The site on ribosome maturation factor RimM poses a mixed chemical problem. Acidic and basic side chains lie among aromatic and aliphatic patches and exposed backbone, so a binder must cover nonpolar surface while giving nearby polar groups suitable partners. The target comes from a Bryobacteraceae bacterium, and the binder is a 75-residue minibinder with a long N-terminal loop and two helices. All structures here are modeled, so every effect on binding is a prediction, not a measurement.

Target sequence: MNADWVLLARVRRPRGVRGEVNAENVGSQPSRFKAGLVVHLVSSEKVRSATIENAWFHNGELVLKFAGLDTRDDAETLRGLEVCIKLEERPPAPEGEYYYSDLVGCKVETETGRVLGEVKAWHDYGASPILEIRNGDLEILVPFTAAYYRSVDLTTRRIVMELPDGIEDVNAR

Starting binder: QPPGGGDPDDKDARVRRSPRPLTLEEMARAILAVERGNYRAALARPDADPEAALRDHVEAADRKLRRYAEWLARQ

A model of the two together, with the target as the first chain:
Amino acid sequence: MNADWVLLARVRRPRGVRGEVNAENVGSQPSRFKAGLVVHLVSSEKVRSATIENAWFHNGELVLKFAGLDTRDDAETLRGLEVCIKLEERPPAPEGEYYYSDLVGCKVETETGRVLGEVKAWHDYGASPILEIRNGDLEILVPFTAAYYRSVDLTTRRIVMELPDGIEDVNAR
Amino acid sequence: QPPGGGDPDDKDARVRRSPRPLTLEEMARAILAVERGNYRAALARPDADPEAALRDHVEAADRKLRRYAEWLARQ
């Protein structure tokens, strides 16, 4: 299957009689679900385009209505489908923001050109975001702050860092 | 809710660089969250040894926290 799907929600069950469904919000940007958003409804066997007509939260659960799917029978056909967009359909990140998935794989170096490694993972537990930078056996966990990350260039896939002395040793294995 | 760490399936997650450095507490929380995630990943392996995994990741968290505290003291 196409590894370039961005999963936004999973349809759980019909809601009411006018085509609405209850869904599990999976993505980290629930405000993205707005009228006019075109999505793909994906199962193991097929993909179907649909347009969001309305979306809201009720008791912590996402409710979705798709244009042209107006009955409970229509909504029943949606049970268990994954609501996705393609990676190329993902809008550009707002200025000053980055998709974590775009940061993974970037080469990280100091201002003098010393290679520190490559971004392998990210961690965002609600406190502060951290990038995991790896060079062979060396692992460096560096908080994603402007004080350290001087520039991020996604065209060249390069990140320039300025690190305080000794920070590499803090996270060594 | 999953343990700490980024959900690799969440390709919609975005981040902004923080305008300030982390506090001691913020970095400690991040280290603990990373090691909790590593522990969960170790448990997910079919050949997992749960007691060894717990010991290893508690020890790694302790080591990283001590190193961070020492580094901060030198600043």
């Amino acid at each position: 299957m196409n590894a370039d799907w961005v999963l936004l929600a999973r349809v759980r069950r019909p809601r009411g009689v006018r085509g609405e469904v209850n869904a599990e919000n999976v993505g980290s940007q629930p405000s993205r679900f707005k009228a006019g958003l075109v999505v793909h409804l994906v199962s193991s066997e097929k993909v179907r385009s649909a347009t969001i007509e309305n979306a809201w939260f009720h008791n912590g659960e996402l409710v979705l209505k798709f244009a042209g799917l107006d009955t409970r029978d229509d909504a029943e056909t949606l049970r268990g489908l994954e609501v996705c967009i393609k990676l190329e359909e993902r809008p550009p990140a707002p200025e000053g923001e980055y998709y974590y998935s775009d940061l993974v794989g970037c080469k990280v170096e100091t201002e003098t050109g010393r290679v520190l490694g490559e971004v392998k993972a990210w961690h965002d537990y609600g406190a502060s975001p951290i990038l995991e930078i790896r060079n062979g056996d060396l692992e460096i966990l560096v908080p994603f702050t402007a004080a350290y990350y001087r520039s991020v260039d996604l065209t060249t896939r390069r990140i320039v860092m300025e690190l305080p002395d000794g920070i590499e040793d803090v996270n060594a294995r | 809710q999953p343990p700490g760490g980024g959900d690799p399936d969440d390709k919609d997650a975005r981040v902004r660089r923080s305008p300030r450095p982390l506090t001691l507490e913020e970095m400690a929380r991040a280290i603990l969250a990373v090691e909790r995630g590593n522990y969960r990943a170790a448990l997910a392996r079919p050949d997992a040894d749960p007691e060894a995994a717990l010991r290893d990741h508690v020890e790694a968290a302790d080591r990283k926290l001590r190193r961070y505290a020492e580094w901060l003291a030198r600043q």

Each round modifies the running best. Substituted residues are always the binder's, and the partners they contact are the target's.

## Round 1: positions 16 and 17

Arg16 to Lys and Arg17 to Leu alter the loop. Arg16 forms a salt bridge with target Glu97, while Arg17 lies against Phe144, Thr145 and Ala146 and hydrogen-bonds to the backbone of Tyr149 and Arg150. Predicted affinity is essentially unchanged, and the starting design stays. Lys16 touches Glu97 without the bridge, and Leu17 trades hydrogen bonds for nonpolar contact with Tyr149, which may compensate.

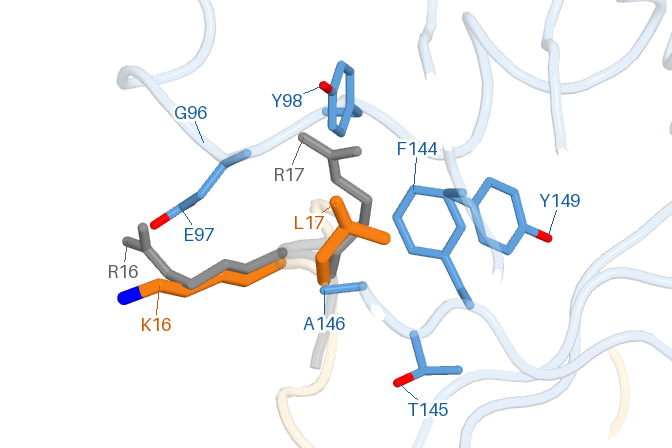
Arg16 to Lys and Arg17 to Leu near target Glu97, Phe144 and Tyr149, with old side chains gray, new ones orange and target residues blue. Only one of the repeated predictions is pictured each time, with dashes for its possible hydrogen bonds; the text counts only contacts that most of the models share.

## Round 2: positions 4, 15 and 30

The substitutions are Gly4 to Trp, Val15 to Met and Ala30 to Trp. Gly4 hydrogen-bonds to target Tyr125, and Ala30, in the first helix, touches Ile130. Val15 pairs with the Tyr98 backbone and nestles among Tyr100, Pro129 and Phe144. The variant is a far poorer predicted binder and cannot be placed reliably. All three side chains grow, so crowding is plausible.

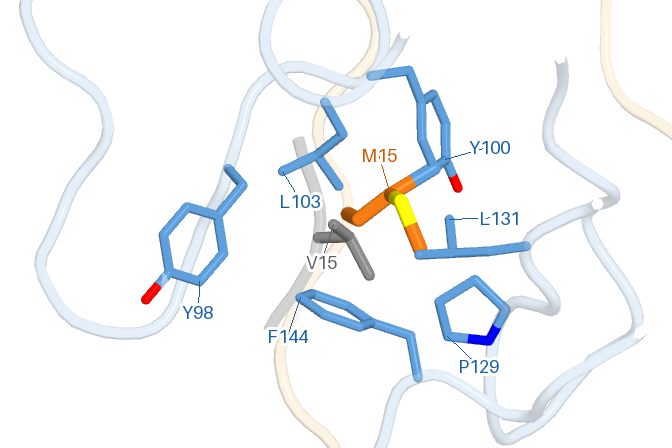
Val15 to Met among target Tyr98, Tyr100, Pro129 and Phe144.

## Round 3: positions 16 and 30

Arg16 to Gln removes the charge facing target Glu97, and Ala30 to Glu adds one beside Ile130. The pair comes out behind in the prediction. Gln16 loses the salt bridge, while Glu30 hydrogen-bonds to the backbone of Tyr125 and Ala127. Since losing that bridge was tolerated in round 1, a carboxylate against nonpolar Ile130 is the likelier cost.

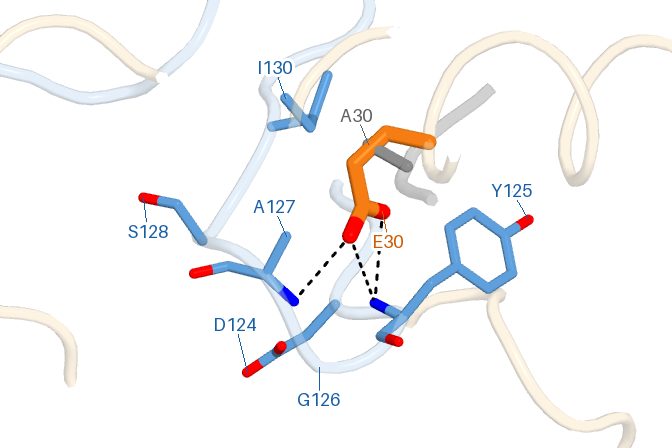
Ala30 to Glu near target Tyr125, Ala127 and Ile130.

## Round 4: positions 3 and 14

Pro3, which grazes target Tyr125, becomes Ala, and Arg14 becomes Lys. Arg14 hydrogen-bonds to Gln29, bridges to Glu97 and lies along Ala93, Pro94 and Tyr99. The prediction is level, so neither is kept. Lys14 reproduces those contacts and adds Tyr98, as suits another long, positive side chain.

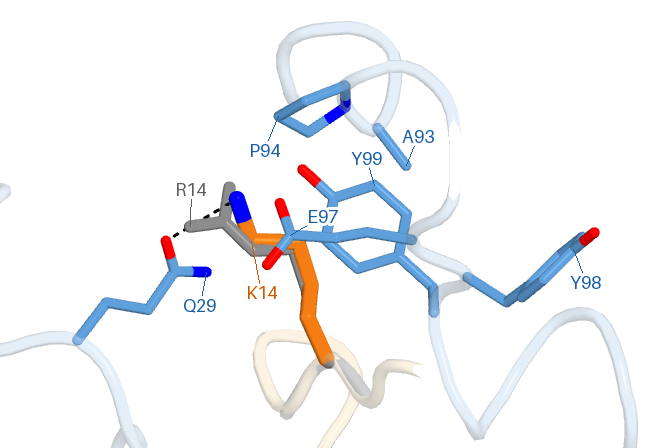
Arg14 to Lys near target Gln29, Glu97 and Tyr99.

## Round 5: positions 12, 15 and 71

Asp12 to Tyr, Val15 to Asn and Trp71 to Lys come together. Asp12 bonds to target Gln29 and Arg32, and Val15 occupies its aromatic pocket. Trp71, in the second helix, covers Pro164, Gly166, Ile167 and Val170. Predicted affinity is much lower, and the pose is uncertain. Removing a salt-bridging acid while making two nonpolar contacts polar offers several possible causes.

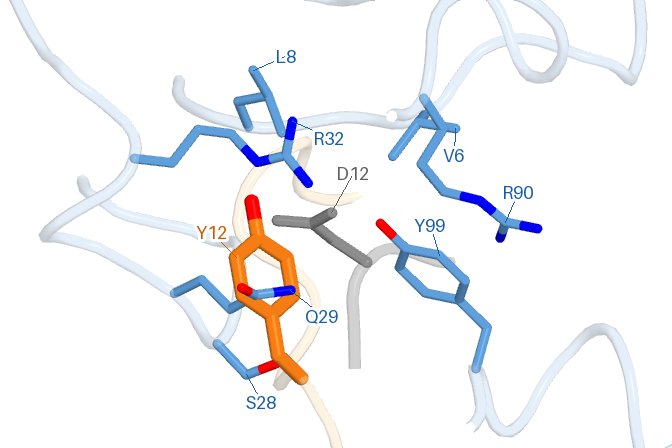
Asp12 to Tyr, laid onto the earlier design's pose, near target Gln29 and Arg32.

## Round 6: positions 12, 14 and 64

This round makes Asp12 to His, Arg14 to Phe and Lys64 to Gln. The first two replace the partners of target Arg32 and Glu97, while Lys64, in the second helix, only brushes Glu139, Val170 and Asn171. The set is computed to be unfavorable, with no dependable placement. Giving up both of these salt bridges may contribute.

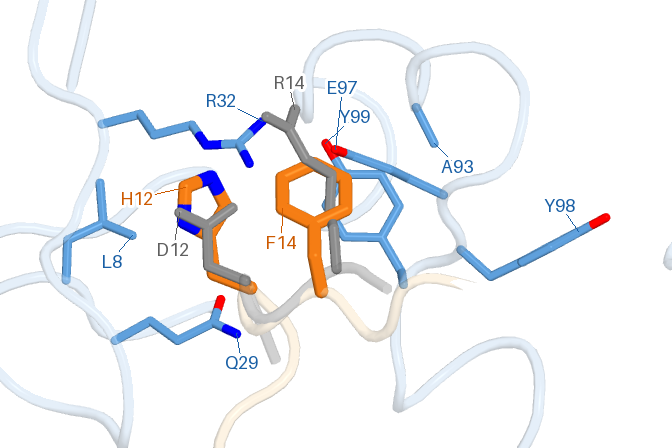
Asp12 to His and Arg14 to Phe near target Gln29, Arg32 and Glu97.

## Round 7: positions 15, 64 and 71

Val15 to Trp changes the residue beside target Phe144, Lys64 to Leu the one near Glu139, and Trp71 to Asp the one covering Ile167 and Val170. The variant falls far behind in the prediction, and its binding mode is unresolved. Trp15 may overfill its pocket, and an acid seems ill suited to the nonpolar patch at 71.

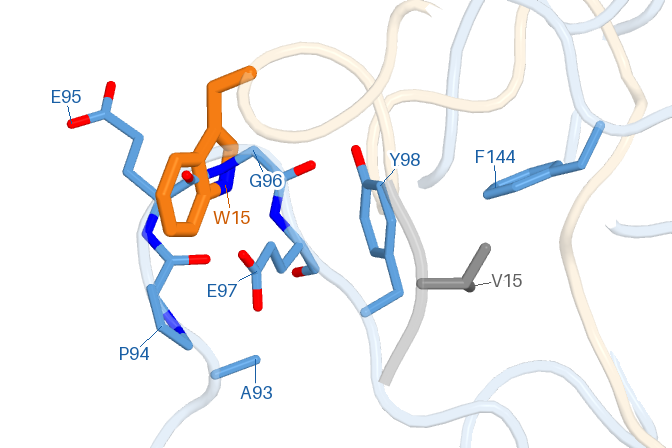
Val15 to Trp, laid onto the earlier design's pose, near target Tyr98 and Phe144.

## Round 8: positions 25, 26 and 64

Glu25 to Arg and Glu26 to Ser in the first helix accompany Lys64 to Arg. Glu25 has no lasting partner, Glu26 skims target Ala127 and Ser128, and Lys64 sits loosely near Glu139. This is a better predicted binder and becomes the running best. Arg64 forms a salt bridge with Glu139 and hydrogen-bonds to the Asn171 backbone, despite the like charge of nearby Arg173. Positions 25 and 26 still contribute little contact, so arginine's reach at 64 is a plausible, though not isolated, cause.

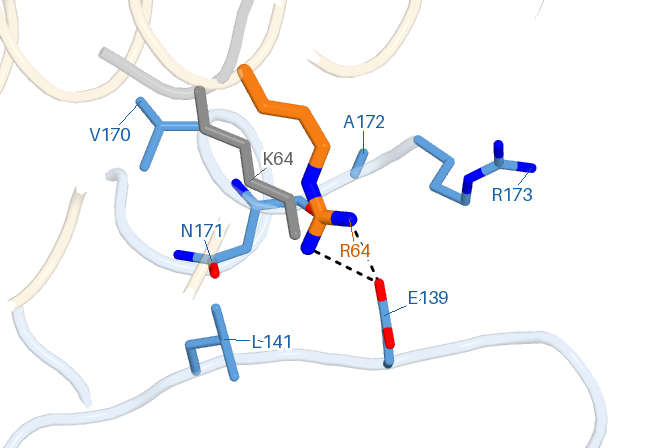
Lys64 to Arg near target Glu139, Asn171 and Arg173.

## Round 9: positions 17, 27 and 29

Arg17 to Thr, Met27 to Trp and Arg29 to Trp follow. Arg17 hydrogen-bonds to target Tyr98, Tyr149 and Arg150, Met27 rests on Ile130, Leu141 and Pro143, and Arg29 leans on Tyr125. Predicted affinity is lower. Thr17 bonds to Gly96 instead, Trp27 exchanges Ile130 for Ile167, and Trp29 stays on Tyr125. Shorter reach at 17 or a poorer fit at 27 could be responsible.

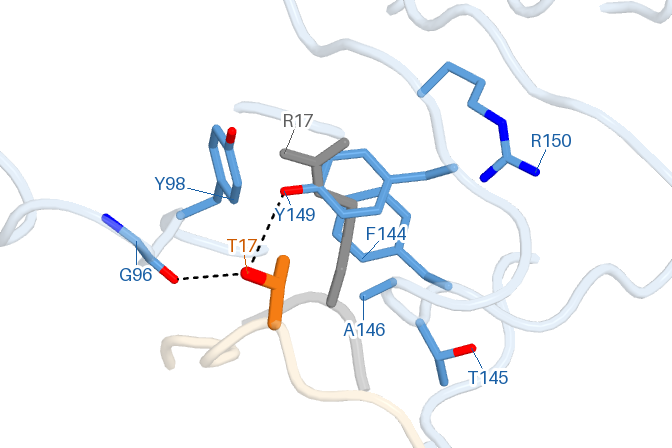
Arg17 to Thr near target Gly96, Phe144 and Tyr149.

## Round 10: positions 15, 17 and 64

Val15 to Ile enlarges the residue in the target's Tyr100 and Phe144 pocket. Arg17 to Leu and Arg64 to Ile replace hydrogen-bond donors to Tyr149 and Asn171. Together they are computed to be unfavorable. Ile15 keeps its backbone pairing but shifts from Tyr100 toward Leu103, Leu17 lies against Phe144 and Tyr149, and Ile64 loses the Glu139 bridge. Leu17 was tolerated earlier, so suspicion falls on 15 and 64.

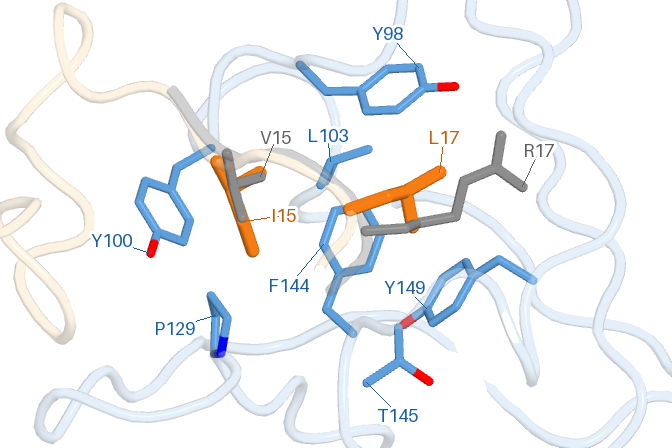
Val15 to Ile and Arg17 to Leu near target Tyr100, Leu103, Phe144 and Tyr149.

## Round 11: positions 14 and 61

Arg14, paired with target Glu97 and Gln29, becomes Gln, and Ala61, with no regular partner, becomes Val. The variant comes out ahead in the prediction and is the new running best. Gln14 keeps the Gln29 hydrogen bond and lies against Tyr98 and Tyr99, while binder Arg17 moves onto Glu97. The salt bridge at 14 appears dispensable, although Val61, still off the interface, might help indirectly.

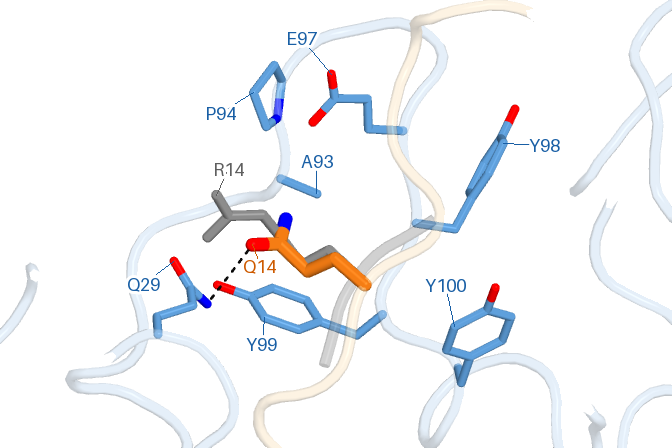
Arg14 to Gln near target Gln29, Glu97, Tyr98 and Tyr99.

## Round 12: positions 20 and 64

Arg20 to Pro is paired with Arg64 to Ile. Loop residue Arg20 bridges to target Asp124 and hydrogen-bonds to the Ala127 backbone, and Arg64 bridges to Glu139. Predicted affinity drops sharply, and no reliable complex emerges. Neither replacement can pair with an acid, and proline may also distort the loop.

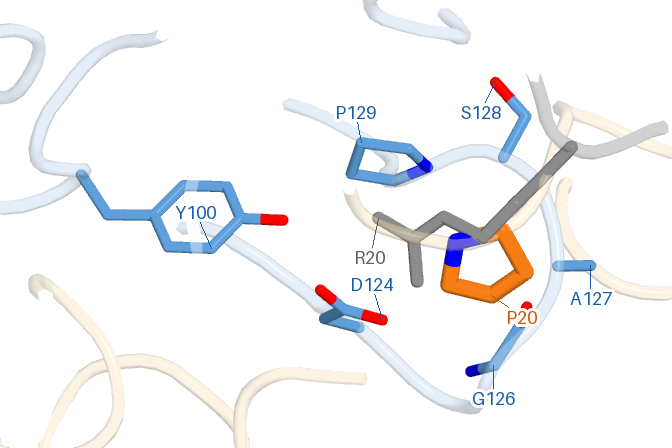
Arg20 to Pro, laid onto the earlier design's pose, near target Asp124 and Ala127.

## Round 13: positions 7, 12 and 34

The round combines Asp7 to Glu, Asp12 to Tyr and Val34 to Ala. Asp7 grazes target Trp122, Asp12 bonds to Ser28, Gln29 and Arg32, and Val34 sits against Glu132, Glu139 and Leu141. The result is a much poorer predicted binder. Tyr12 reaches Ile85, Arg90 and Pro91 but forfeits the polar network, Ala34 makes only faint contact, and Glu7 makes none that persists. The losses at 12 and 34 probably outweigh the new packing.

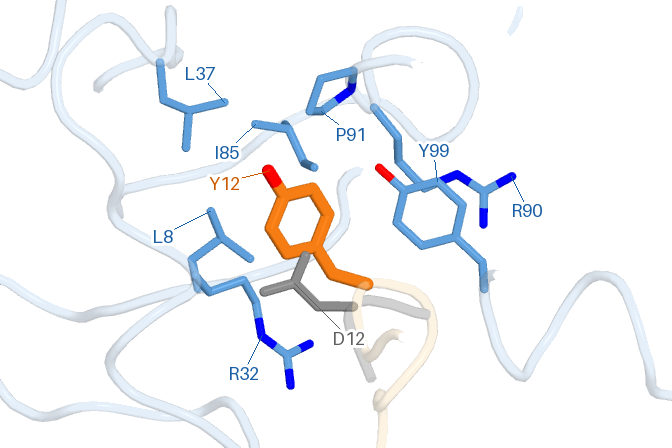
Asp12 to Tyr near target Arg32, Ile85, Arg90 and Pro91.

## Round 14: positions 14, 18 and 65

Gln14, which bonds to target Gln29 and touches Tyr98 and Tyr99, becomes Val. Ser18 to Ile and Leu65 to Val change residues without consistent contacts. The combination is computed to be favorable and becomes the running best. Val14 fits against Glu97 and Tyr99 without the hydrogen bond, while Ile18 and Val65 remain unengaged. A β-branched residue may favor the extended backbone here, but its share is not isolated.

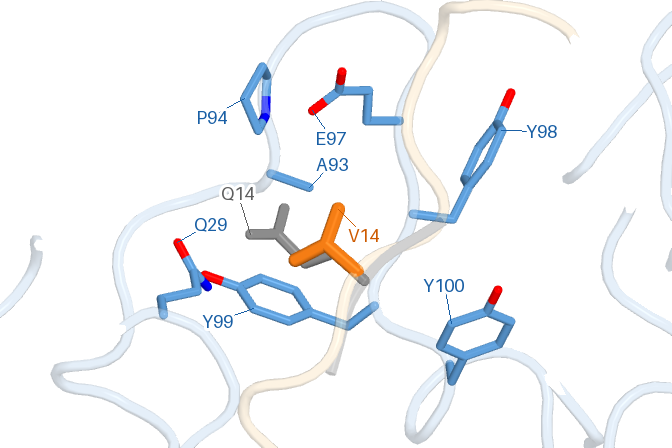
Gln14 to Val near target Gln29, Glu97 and Tyr99.

## Round 15: positions 21 and 35

Pro21 to Glu alters a backbone partner of target Ser128, and Glu35 to Lys reverses a charge that bridges to Arg173 but lies near Glu139. The variant comes out behind in the prediction. Glu21 keeps the Ser128 pairing, and Lys35 bridges to Glu139 instead. Losing proline's rigidity, or competing with binder Arg64 for that acid, may offset the new bridge.

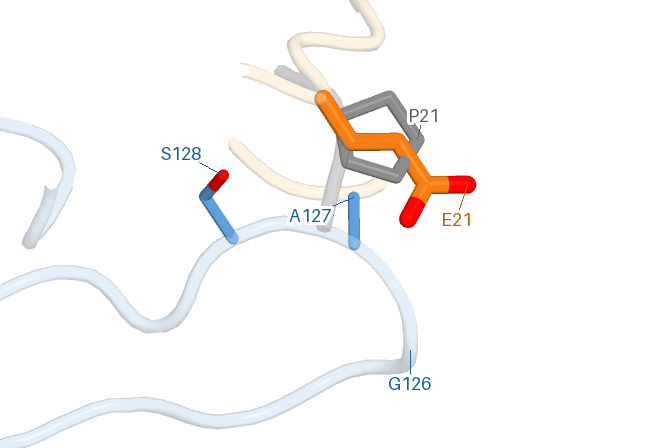
Pro21 to Glu near target Ala127 and Ser128.

## Round 16: positions 3 and 29

Pro3 to Val changes a residue that just reaches target Asp124, and Arg29 to Asn one resting on Tyr125. Predicted affinity holds steady, and the running best stays. Val3 remains marginal, and Asn29 keeps the Tyr125 contact while adding a backbone hydrogen bond, suggesting that charge matters little there.

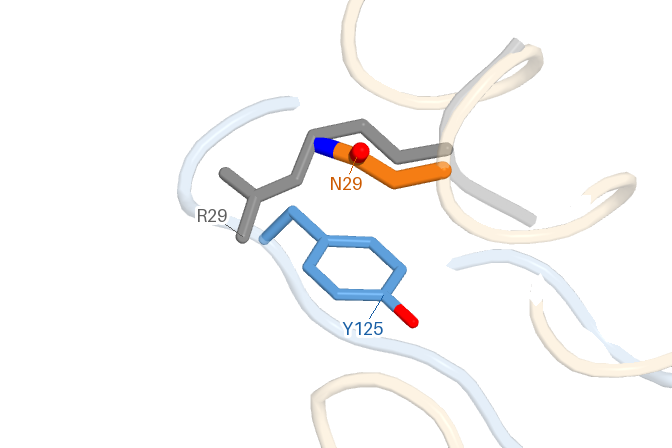
Arg29 to Asn beside target Tyr125.

## Round 17: positions 14 and 64

Val14, against target Glu97 and Tyr99, becomes Ile. Arg64, bonded to Glu139 and Asn171, becomes Gln. The pair is computed to be strongly unfavorable. Ile14 keeps the same partners, whereas Gln64 only brushes Asn171. The lost arginine bonds are the likelier cause, consistent with both Ile64 variants.

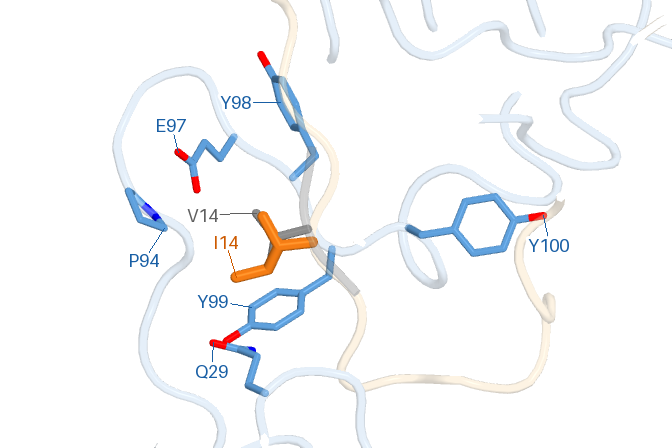
Val14 to Ile near target Glu97 and Tyr99.

## Round 18: positions 3 and 6

Pro3 to Met comes with Gly6 to Ser. Pro3 lightly meets target Asp124, and Gly6 pairs with the Trp122 backbone. The prediction hardly moves, and neither is kept. Met3 stays peripheral, and Ser6 exchanges the backbone bond for contact with His123, apparently an even trade.

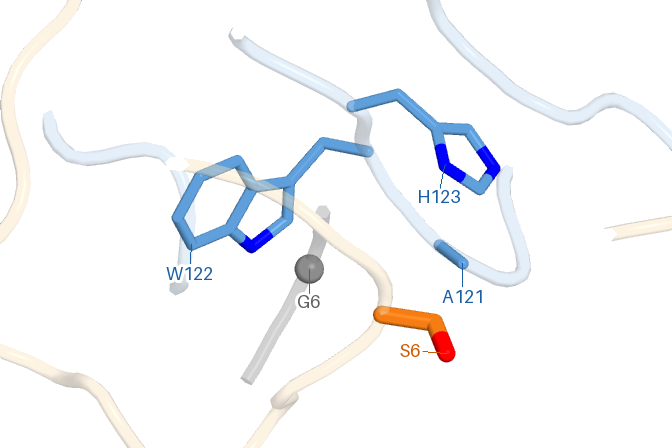
Gly6 to Ser near target Trp122 and His123.

## The resulting design

The overall best, from round 14, is a far better predicted binder than the start and has a confidently modeled interface. It carries Arg14 to Val, Ser18 to Ile, Glu25 to Arg, Glu26 to Ser, Ala61 to Val, Lys64 to Arg and Leu65 to Val.

Final binder: QPPGGGDPDDKDAVVRRIPRPLTLRSMARAILAVERGNYRAALARPDADPEAALRDHVEAVDRRVRRYAEWLARQ

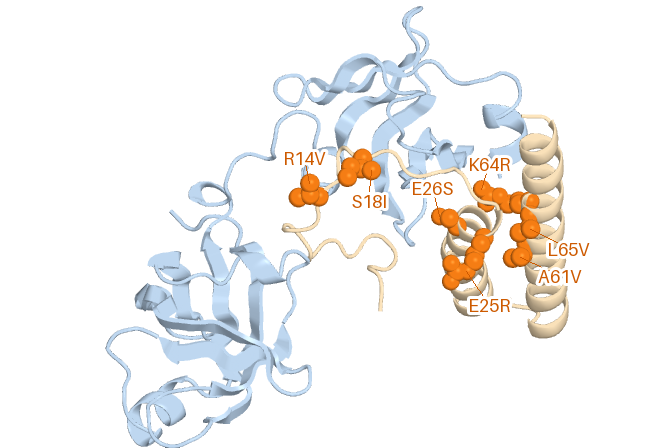
The final complex, with the target pale blue, the binder pale orange and side chains that differ from the start as orange spheres.

## What the target wants

Because substitutions came in groups, preferences at single positions are inferences. The predictions favor an extended loop whose residues 13 and 15 pair with the backbone of target Tyr100 and Tyr98. Valine suits the aromatic pocket at 15, and position 14 can use a compact side chain against target Tyr99 without any charge.

The favored charge pairs are binder Asp12 with target Arg32, binder Arg20 with target Asp124, and binder Arg64 with target Glu139. On the helices, binder Met27, Ala30 and Val34 cover the target's Ile130 and Leu141 surface, and binder Trp71 covers the patch from Pro164 to Val170. Binder positions 3, 6, 16 and 29 appear more forgiving.

The predictions argue against rings at 12, larger or polar residues at 15, bulk or an acid at 30, neutral residues at 64, and charge at 71.